# Varying a minibinder against an archaeal zinc-dependent hydrolase

A loop phenylalanine stood out on the target, a zinc-dependent hydrolase from Archaea. The starting 93-residue minibinder laid a methionine and a histidine against it, while an aspartate hydrogen-bonded to its backbone.

Target sequence: MYIRWHGLSCFEFYDGRTRVVTDPHDGKSIGLYTPNVYADVVLSTHNSFARNCFRIVKGTHRDFLEYAGDGSVGDFSFLGLQSGSLHGSDGNQGANSIYSFSMDGIRVAFTGSLGGIPDDFAVECLRDSDILFVPVGAYSTISIDGVNEFIDMVRPKVVVPTDFKIGGVTLPLAPIQEFMEGKDPDSFVHVGNEVEFYSEDIADYEGIWLFD

Starting binder: MSELEKQIEEVKAQLFEFAKKKAKDEDQEERIVGVAMHIIDFAQGGFRFGGLMYISALPTEEEKELTGVDFTEEEVEELKELFLKLYELYKKL

In silico complex, binder last:
């Protein structure tokens, strides 16, 4: 399974058959390049401009926004789990969908704009996922303490932090160092902007994998 | 459409008019429209401090190099006023 990062929570997943893109953004309004990406499937977790920019994604793609329940496009299948986003005087109004899918026998949990720890049913569905993507920007998403608690509930092999401040990004996001603080330095794996996961090696994967 | 919703659309129109007046070409207009879209998101989401921080960070040195877009102090204050007005309207909706 091939994974490429386009900034924030925009990720590209590819198995040689299906290309999935998560949470597309326009880039240029927030100090990033516009993602140059094709997809068969676009999974948007939350209806915000940082995550719903379907128009920049190239190719003939099926779009899913805040989707709940079983979904499929060709041979690719996924589960959308409804969760809360932040709301109220200082929060987003609306839903967030967690997407769970398998690609190349690797179970991925993609949490997107997670506002808090989801209900017991959602946690049980995600338990023992191989790779867990979690937001660590801490402005419009769950606190870092909440993320740490959620990681302990899911017990993934690999954690991928998303939505942290990089370069000249103008969104008011926390830097990755706030998530890294107090953690074992030997747990961090620096992967650059792309990595390949092999199903035969999944038992050996561990730690916090940092895209840049 | 309610009176409150009409007022929201009027403030949104002022944001897009700001983008149109500010932009020197179509590429800049697209980028400044994206700024307006983020401002609307922060207001609609109830992120008062997040919205003000976003506007205060415009533009970074990297954004100036990528886009050629810069904002004067008066333009930043105008965007903050529109944001706060939009924030208060969404809060009532």
């Amino acid at each position: 399974m091939y994974i490429r990062w386009h900034g924030l929570s925009c990720f590209e997943f590819y198995d040689g058959r299906t290309r999935v893109v998560t949470d597309p953004h326009d880039g240029k309004s927030i100090g990033l390049y516009t993602p140059n990406v094709y997809a068969d499937v676009v999974l948007s977790t939350h209806n915000s401009f940082a995550r719903n920019c379907f128009r920049i994604v190239k190719g003939t793609h099926r779009d899913f926004l805040e989707y709940a329940g079983d979904g499929s496009v060709g041979d690719f299948s996924f589960l959308g789990l409804q969760s809360g986003s932040l709301h109220g005087s200082d929060g987003n109004q609306g839903a967030n969908s967690i997407y769970s899918f398998s690609m190349d026998g690797i179970r991925v949990a993609f949490t997107g704009s997670l506002g808090g720890i989801p209900d017991d049913f959602a946690v049980e569905c995600l338990r023992d996922s191989d790779i867990l993507f979690v937001p660590v920007g801490a402005y419009s998403t769950i606190s870092i303490d909440g993320v740490n608690e959620f990681i302990d509930m899911v017990r993934p092999k690999v954690v991928v932090p998303t939505d942290f401040k990089i370069g000249g990004v103008t969104l008011p996001l926390a830097p990755i160092q706030e998530f890294m603080e107090g953690k074992d330095p030997d747990s961090f794996v620096h992967v650059g902007n792309e990595v390949e996961f092999y199903s035969e090696d999944i038992a050996d994967y561990e730690g916090i994998w940092l895209f840049d | 459409m309610s009176e409150l919703e009409k007022q929201i659309e009027e403030v949104k129109a002022q944001l897009f008019e700001f983008a149109k007046k500010k932009a020197k070409d179509e590429d800049q207009e697209e980028r400044i429209v994206g700024v307006a879209m983020h401002i609307i998101d922060f207001a609609q989401g109830g992120f008062r401090f997040g919205g003000l921080m976003y506007i205060s960070a415009l533009p970074t040195e990297e954004e100036k190099e990528l886009t050629g877009v810069d904002f004067t102090e008066e333009e930043v204050e105008e965007l903050k006023e529109l944001f706060l007005k939009l924030y208060e309207l969404y809060k009532k909706l």

Binding was never measured, and every structure and outcome here came from a predictive model. Each trial applied swaps to the parent sequence, meaning the best binder up to that point.

## Trial 1

Phenylalanine 42 to valine was paired with leucine 58 to threonine. Phe42, in helix 2, rested on target Leu171 and Pro172, while Leu58, in helix 3, had no lasting contact. The pair was predicted to be very harmful, and no reliable bound arrangement emerged. Lost hydrophobic packing may have contributed, but neither swap was tested alone.

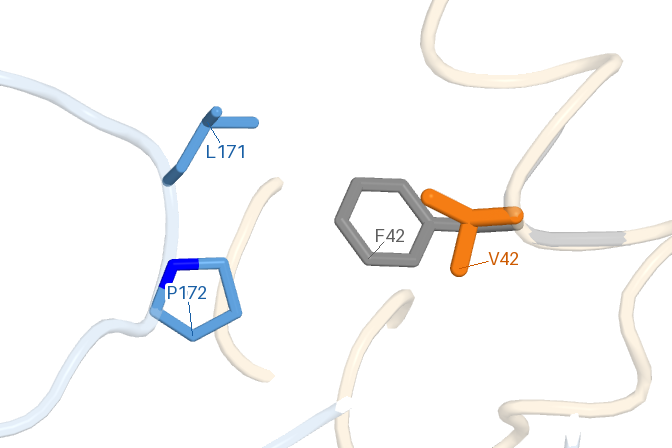
Phenylalanine 42 to valine, overlaid on the parent pose, with the old side chain gray, the new orange, and target Leu171 and Pro172 blue. Each close-up shows one of several predicted models, with close polar atoms joined by dashes; only those that persist from model to model count as bonds in the text.

## Trial 2

Leucine 66 to isoleucine came with tyrosine 87 to arginine. Leu66, in helix 4, touched target Tyr33; Tyr87, in helix 5, had no regular target partner. By the model, this variant was far less likely to bind. Its placement was uncertain, leaving the cause unresolved.

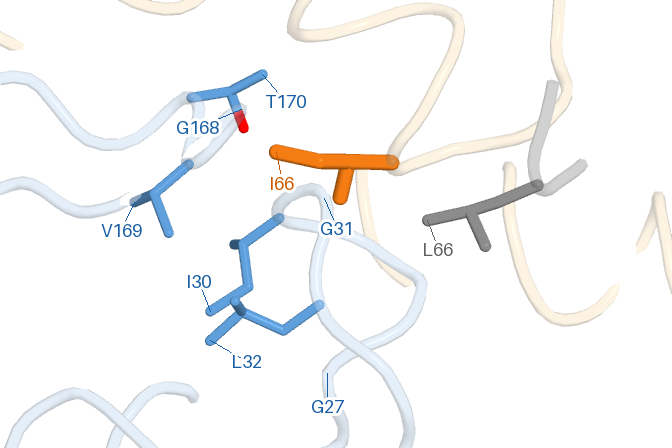
Leucine 66 to isoleucine, overlaid on the parent pose near target Gly31 and Leu32.

## Trial 3

Glutamate 30 to isoleucine replaced a helix 2 residue that made no consistent target contact. The predicted effect was strongly negative. The model could not place the binder with confidence, and the parent's contacts did not explain why.

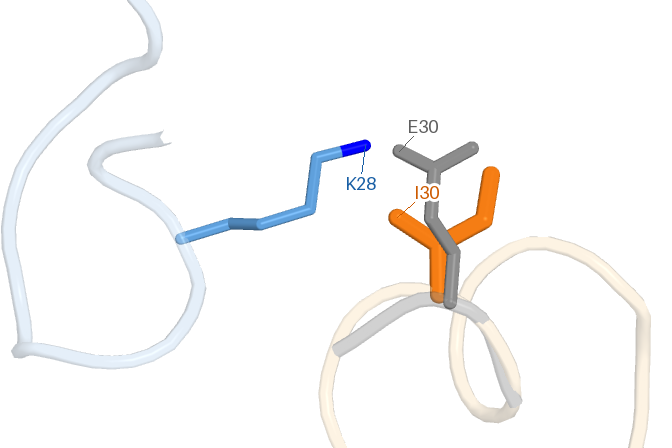
Glutamate 30 to isoleucine, overlaid on the parent pose near target Lys28.

## Trial 4

Phenylalanine 49 to glutamate accompanied glutamate 63 to tyrosine. The binder's own Phe49, in helix 3, had no lasting target contact, and Glu63, in helix 4, grazed target Lys28, Ser29 and Thr170. The swaps were predicted to stabilize the complex greatly, and both entered the parent sequence.

Tyr63 hydrogen-bonded to the backbone of target Lys28 and lay against Ser29, Gly31 and Thr170. Binder Val35 also reached target Ser29, and binder Leu66 reached target Gly31 and Leu32. Since Glu49 found no partner, the tyrosine ring seemed the likelier contributor, although no variant separated them.

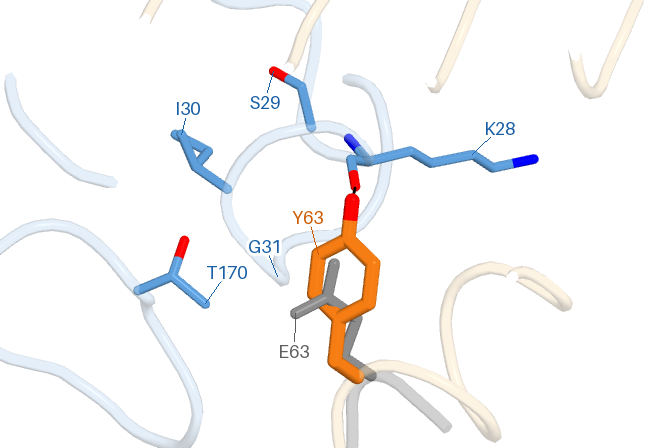
Glutamate 63 to tyrosine, beside target Lys28, Ser29, Gly31 and Thr170.

## Trial 5

Methionine 37 to lysine was combined with phenylalanine 47 to asparagine. Met37, in helix 2, touched target Phe49, and Phe47, in a loop, leaned on target Leu86, His87 and Ser140. The combination was predicted to be harmful. Lys37 still met target Phe49, while Asn47 traded the ring's packing for a hydrogen bond to target Ser140, possibly a poor exchange.

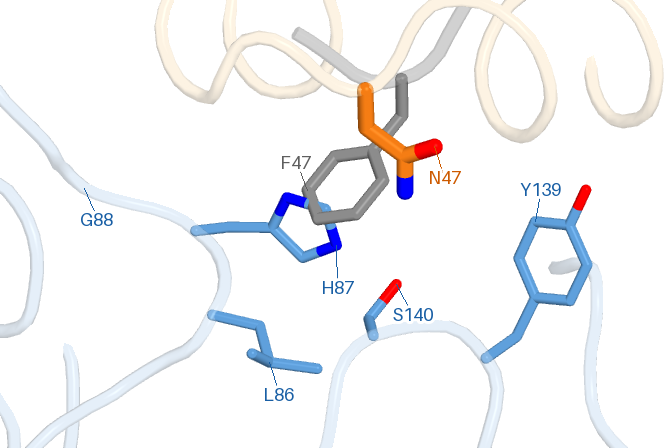
Phenylalanine 47 to asparagine, beside target Leu86, His87 and Ser140.

## Trial 6

Glutamate 30 to phenylalanine joined leucine 66 to phenylalanine. In this parent, Glu30 formed a salt bridge with target Arg55, and Leu66 covered target Gly31, Leu32 and Tyr33. The model judged binding less likely. Phe66 kept the same partners, while Phe30 touched target Asp26 and Arg55. Losing the charge pair was a plausible cost, though the bulkier Phe66 could also have mattered.

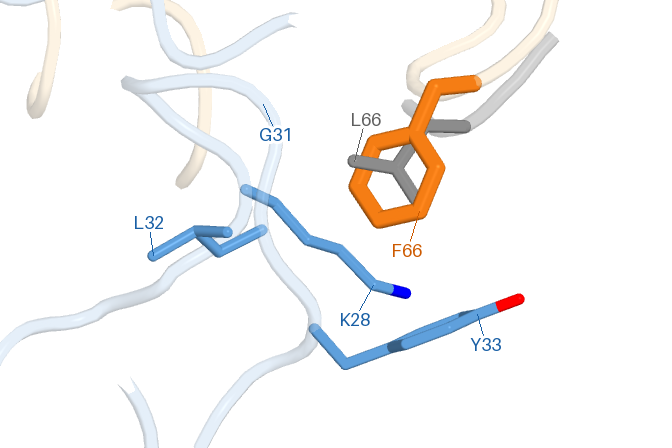
Leucine 66 to phenylalanine, beside target Gly31, Leu32 and Tyr33.

## Trial 7

Phenylalanine 47 to glutamate changed only the loop residue lying on target Leu86, His87 and Ser140. It was predicted to destabilize the complex. Glu47 hydrogen-bonded to target His87, Tyr139 and Ser140 but left Leu86. Burying a charge strips away its water, and the new bonds probably did not repay that cost.

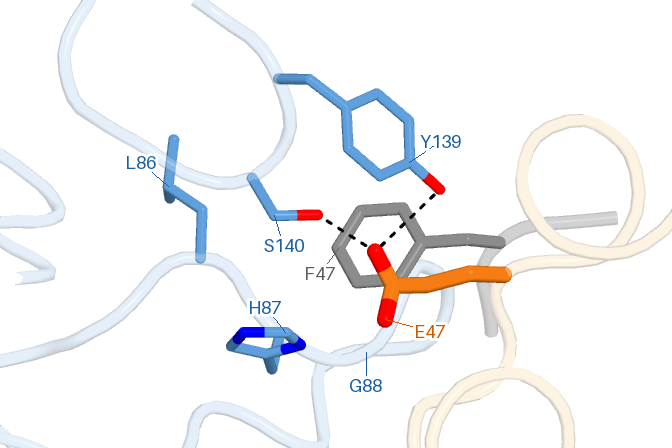
Phenylalanine 47 to glutamate, beside target His87, Tyr139 and Ser140.

## Trial 8

Glycine 34 to tyrosine added a ring where helix 2 skimmed target Asp26, Ser29 and Phe49. Binding became much less likely, by the model, which found no dependable pose. The helix probably passed too close to the target to accommodate a side chain.

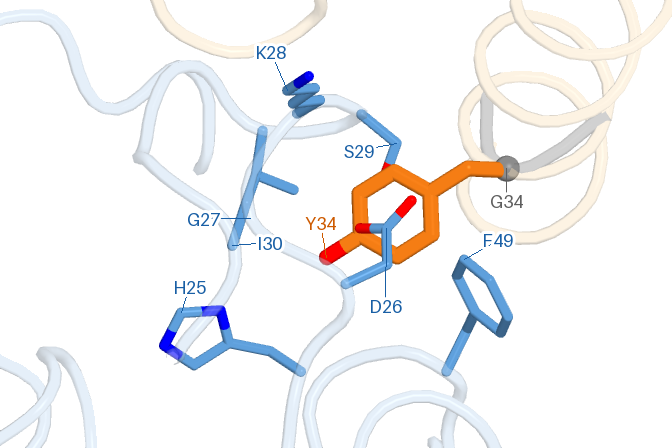
Glycine 34 to tyrosine, overlaid on the parent pose near target Asp26, Ser29 and Phe49.

## Trial 9

Tyrosine 54 to phenylalanine removed a hydroxyl from helix 3. Tyr54 had hydrogen-bonded to the backbone of target Ser29 and touched Thr170 and Leu171. The swap was predicted to be helpful and was carried forward.

Phe54 retained the packing and added target Ile30. Binder Tyr63 also reached Ile30, and its hydrogen bond moved from the target backbone at Lys28 to Ser29. The hydroxyl may have been dispensable because another tyrosine could satisfy its partner.

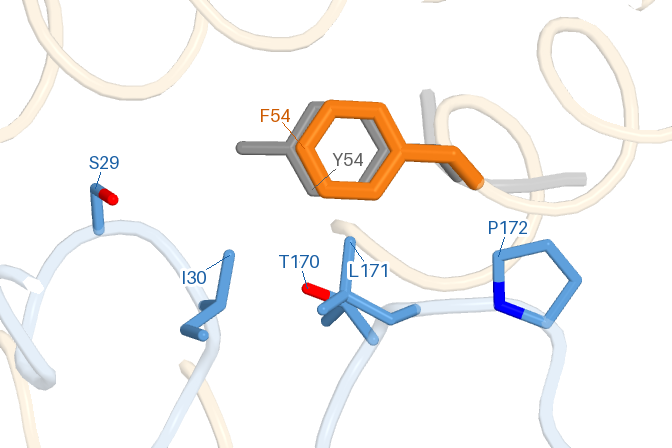
Tyrosine 54 to phenylalanine, beside target Ser29, Ile30, Thr170 and Leu171.

## Trial 10

Threonine 67 to serine trimmed a helix 4 residue that brushed target Lys28. The predicted effect was neutral, so the parent sequence stood. Ser67 brushed the same lysine, suggesting that the methyl mattered little, although binder contacts around target Tyr139 shifted.

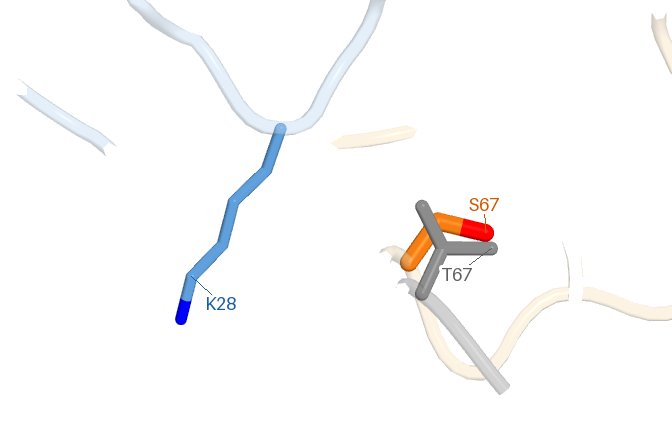
Threonine 67 to serine, beside target Lys28.

## Trial 11

Glutamate 75 to aspartate shortened a helix 5 residue away from the interface. It was predicted to be harmless but was not kept. Some contacts elsewhere rearranged, yet Asp75 retained the charge and stayed off the target, which probably explained the result.

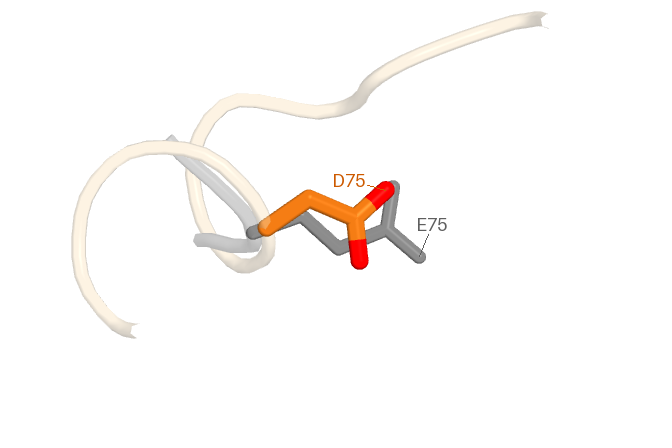
Glutamate 75 to aspartate, with no target residue close enough to draw.

## Trial 12

Leucine 58 to phenylalanine enlarged a helix 3 residue now lightly touching target Thr170. This was predicted to destabilize the complex severely, with no trustworthy pose. Perhaps the position required leucine's size and shape, since its slight contact explained little.

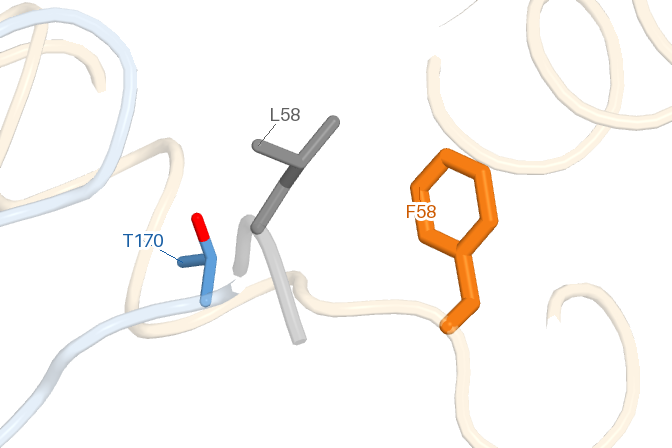
Leucine 58 to phenylalanine, overlaid on the parent pose near target Thr170.

## Trial 13

Glycine 34 to alanine added just a methyl where the binder skimmed target Asp26, Ser29 and Phe49. The predicted effect was sharply negative. Ala34 pressed on target Phe49, and binder Phe54 lost target Ile30. Together with the tyrosine variant, this suggested that only glycine let the helix sit close enough.

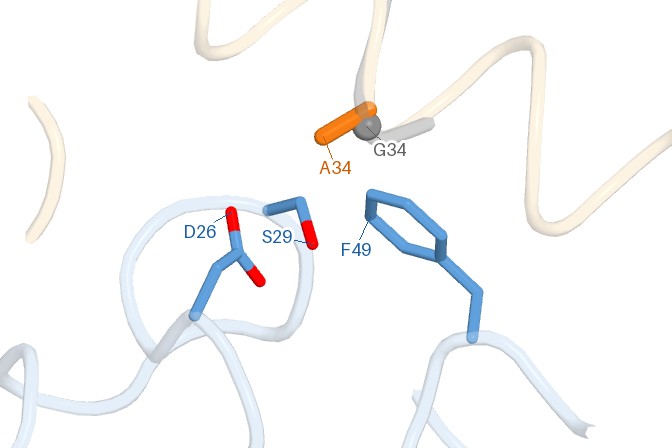
Glycine 34 to alanine, beside target Asp26, Ser29 and Phe49.

## Trial 14

Glycine 46 to glutamine altered a loop residue in faint contact with target Gly88. The swap was predicted to be highly harmful, and the binder's position became uncertain. Glycine permits backbone angles that other residues resist, and this loop may have needed them.

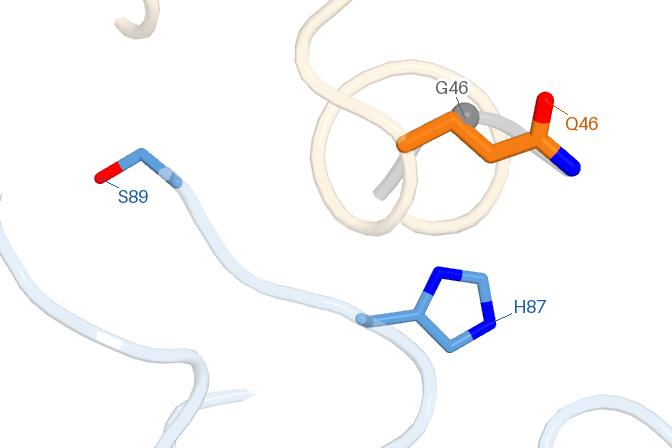
Glycine 46 to glutamine, beside target His87 and Ser89.

## Trial 15

Arginine 31 to valine replaced a helix 2 residue lying against target Lys28. By the model, the variant was more likely to bind, and it became the parent sequence.

Val31 still touched Lys28, and binder Tyr63 regained its hydrogen bond to that residue's backbone. Relieving repulsion between neighboring positive charges probably outweighed some lost packing at target Ile30, Tyr139 and Gly168.

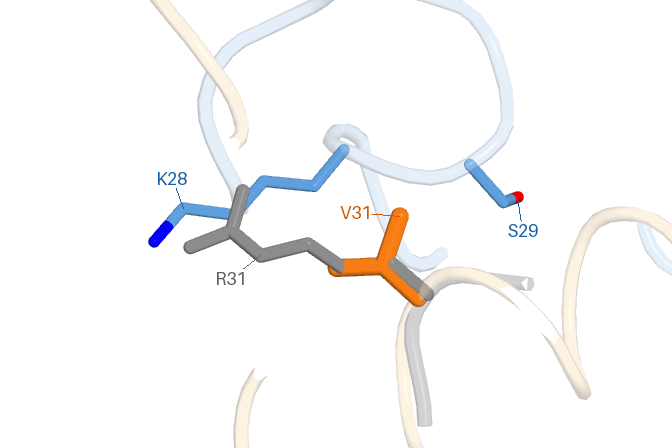
Arginine 31 to valine, beside target Lys28 and Ser29.

## Trial 16

Phenylalanine 47 to tryptophan came with lysine 91 to arginine. Phe47 now rested on target Leu86, Tyr139 and Ser140; Lys91, in helix 5, had no persistent contact. The predicted effect was negligible, and neither swap was retained.

Trp47 exchanged target Leu86 for His87 and Gly88, and Arg91 formed a salt bridge with target Asp90. Another aromatic ring seemed acceptable, but the added contacts brought no predicted advantage.

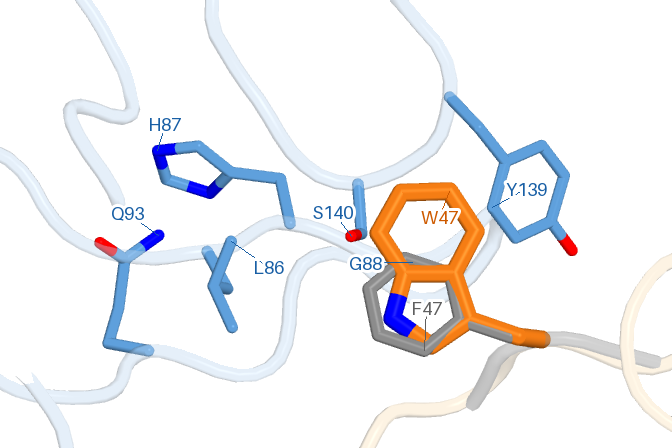
Phenylalanine 47 to tryptophan, beside target His87, Gly88, Tyr139 and Ser140.

## The resulting binder

The best design came from trial 15 and was far more likely to bind than the start, by the model. It carried arginine 31 to valine, phenylalanine 49 to glutamate, tyrosine 54 to phenylalanine and glutamate 63 to tyrosine.

Final binder: MSELEKQIEEVKAQLFEFAKKKAKDEDQEEVIVGVAMHIIDFAQGGFREGGLMFISALPTEEYKELTGVDFTEEEVEELKELFLKLYELYKKL

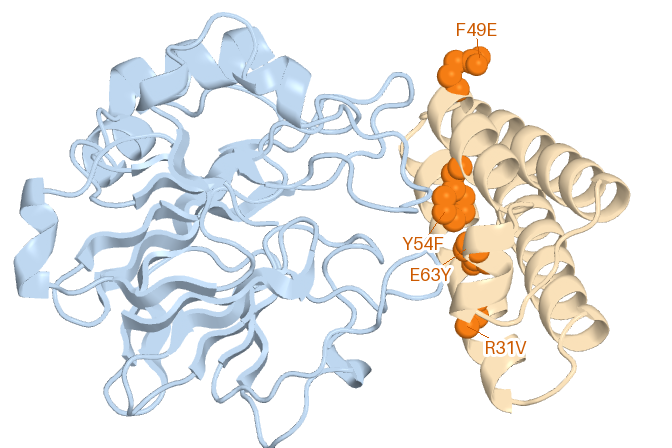
The final complex, with the target pale blue, the binder pale orange and side chains differing from the start as orange spheres.

## What this target wanted

The predictions favored aromatic side chains against the target's loops. Binder Tyr63 bonded to the backbone of target Lys28 and Ser29, binder Phe42 and Phe54 covered target Leu171, and binder Phe47 met target Leu86 and Tyr139. Binder Met37, His38 and Asp41 surrounded target Phe49, although the latter two were never varied, and binder Leu66 lay along target Gly31 to Tyr33.

The model also preferred a neutral residue at binder position 31, beside target Lys28, and glutamate at binder position 30, facing target Arg55. It disfavored replacing the binder's Gly34 or Gly46, enlarging its Leu58, or exchanging its ring at position 47 for a polar side chain, even one that added hydrogen bonds.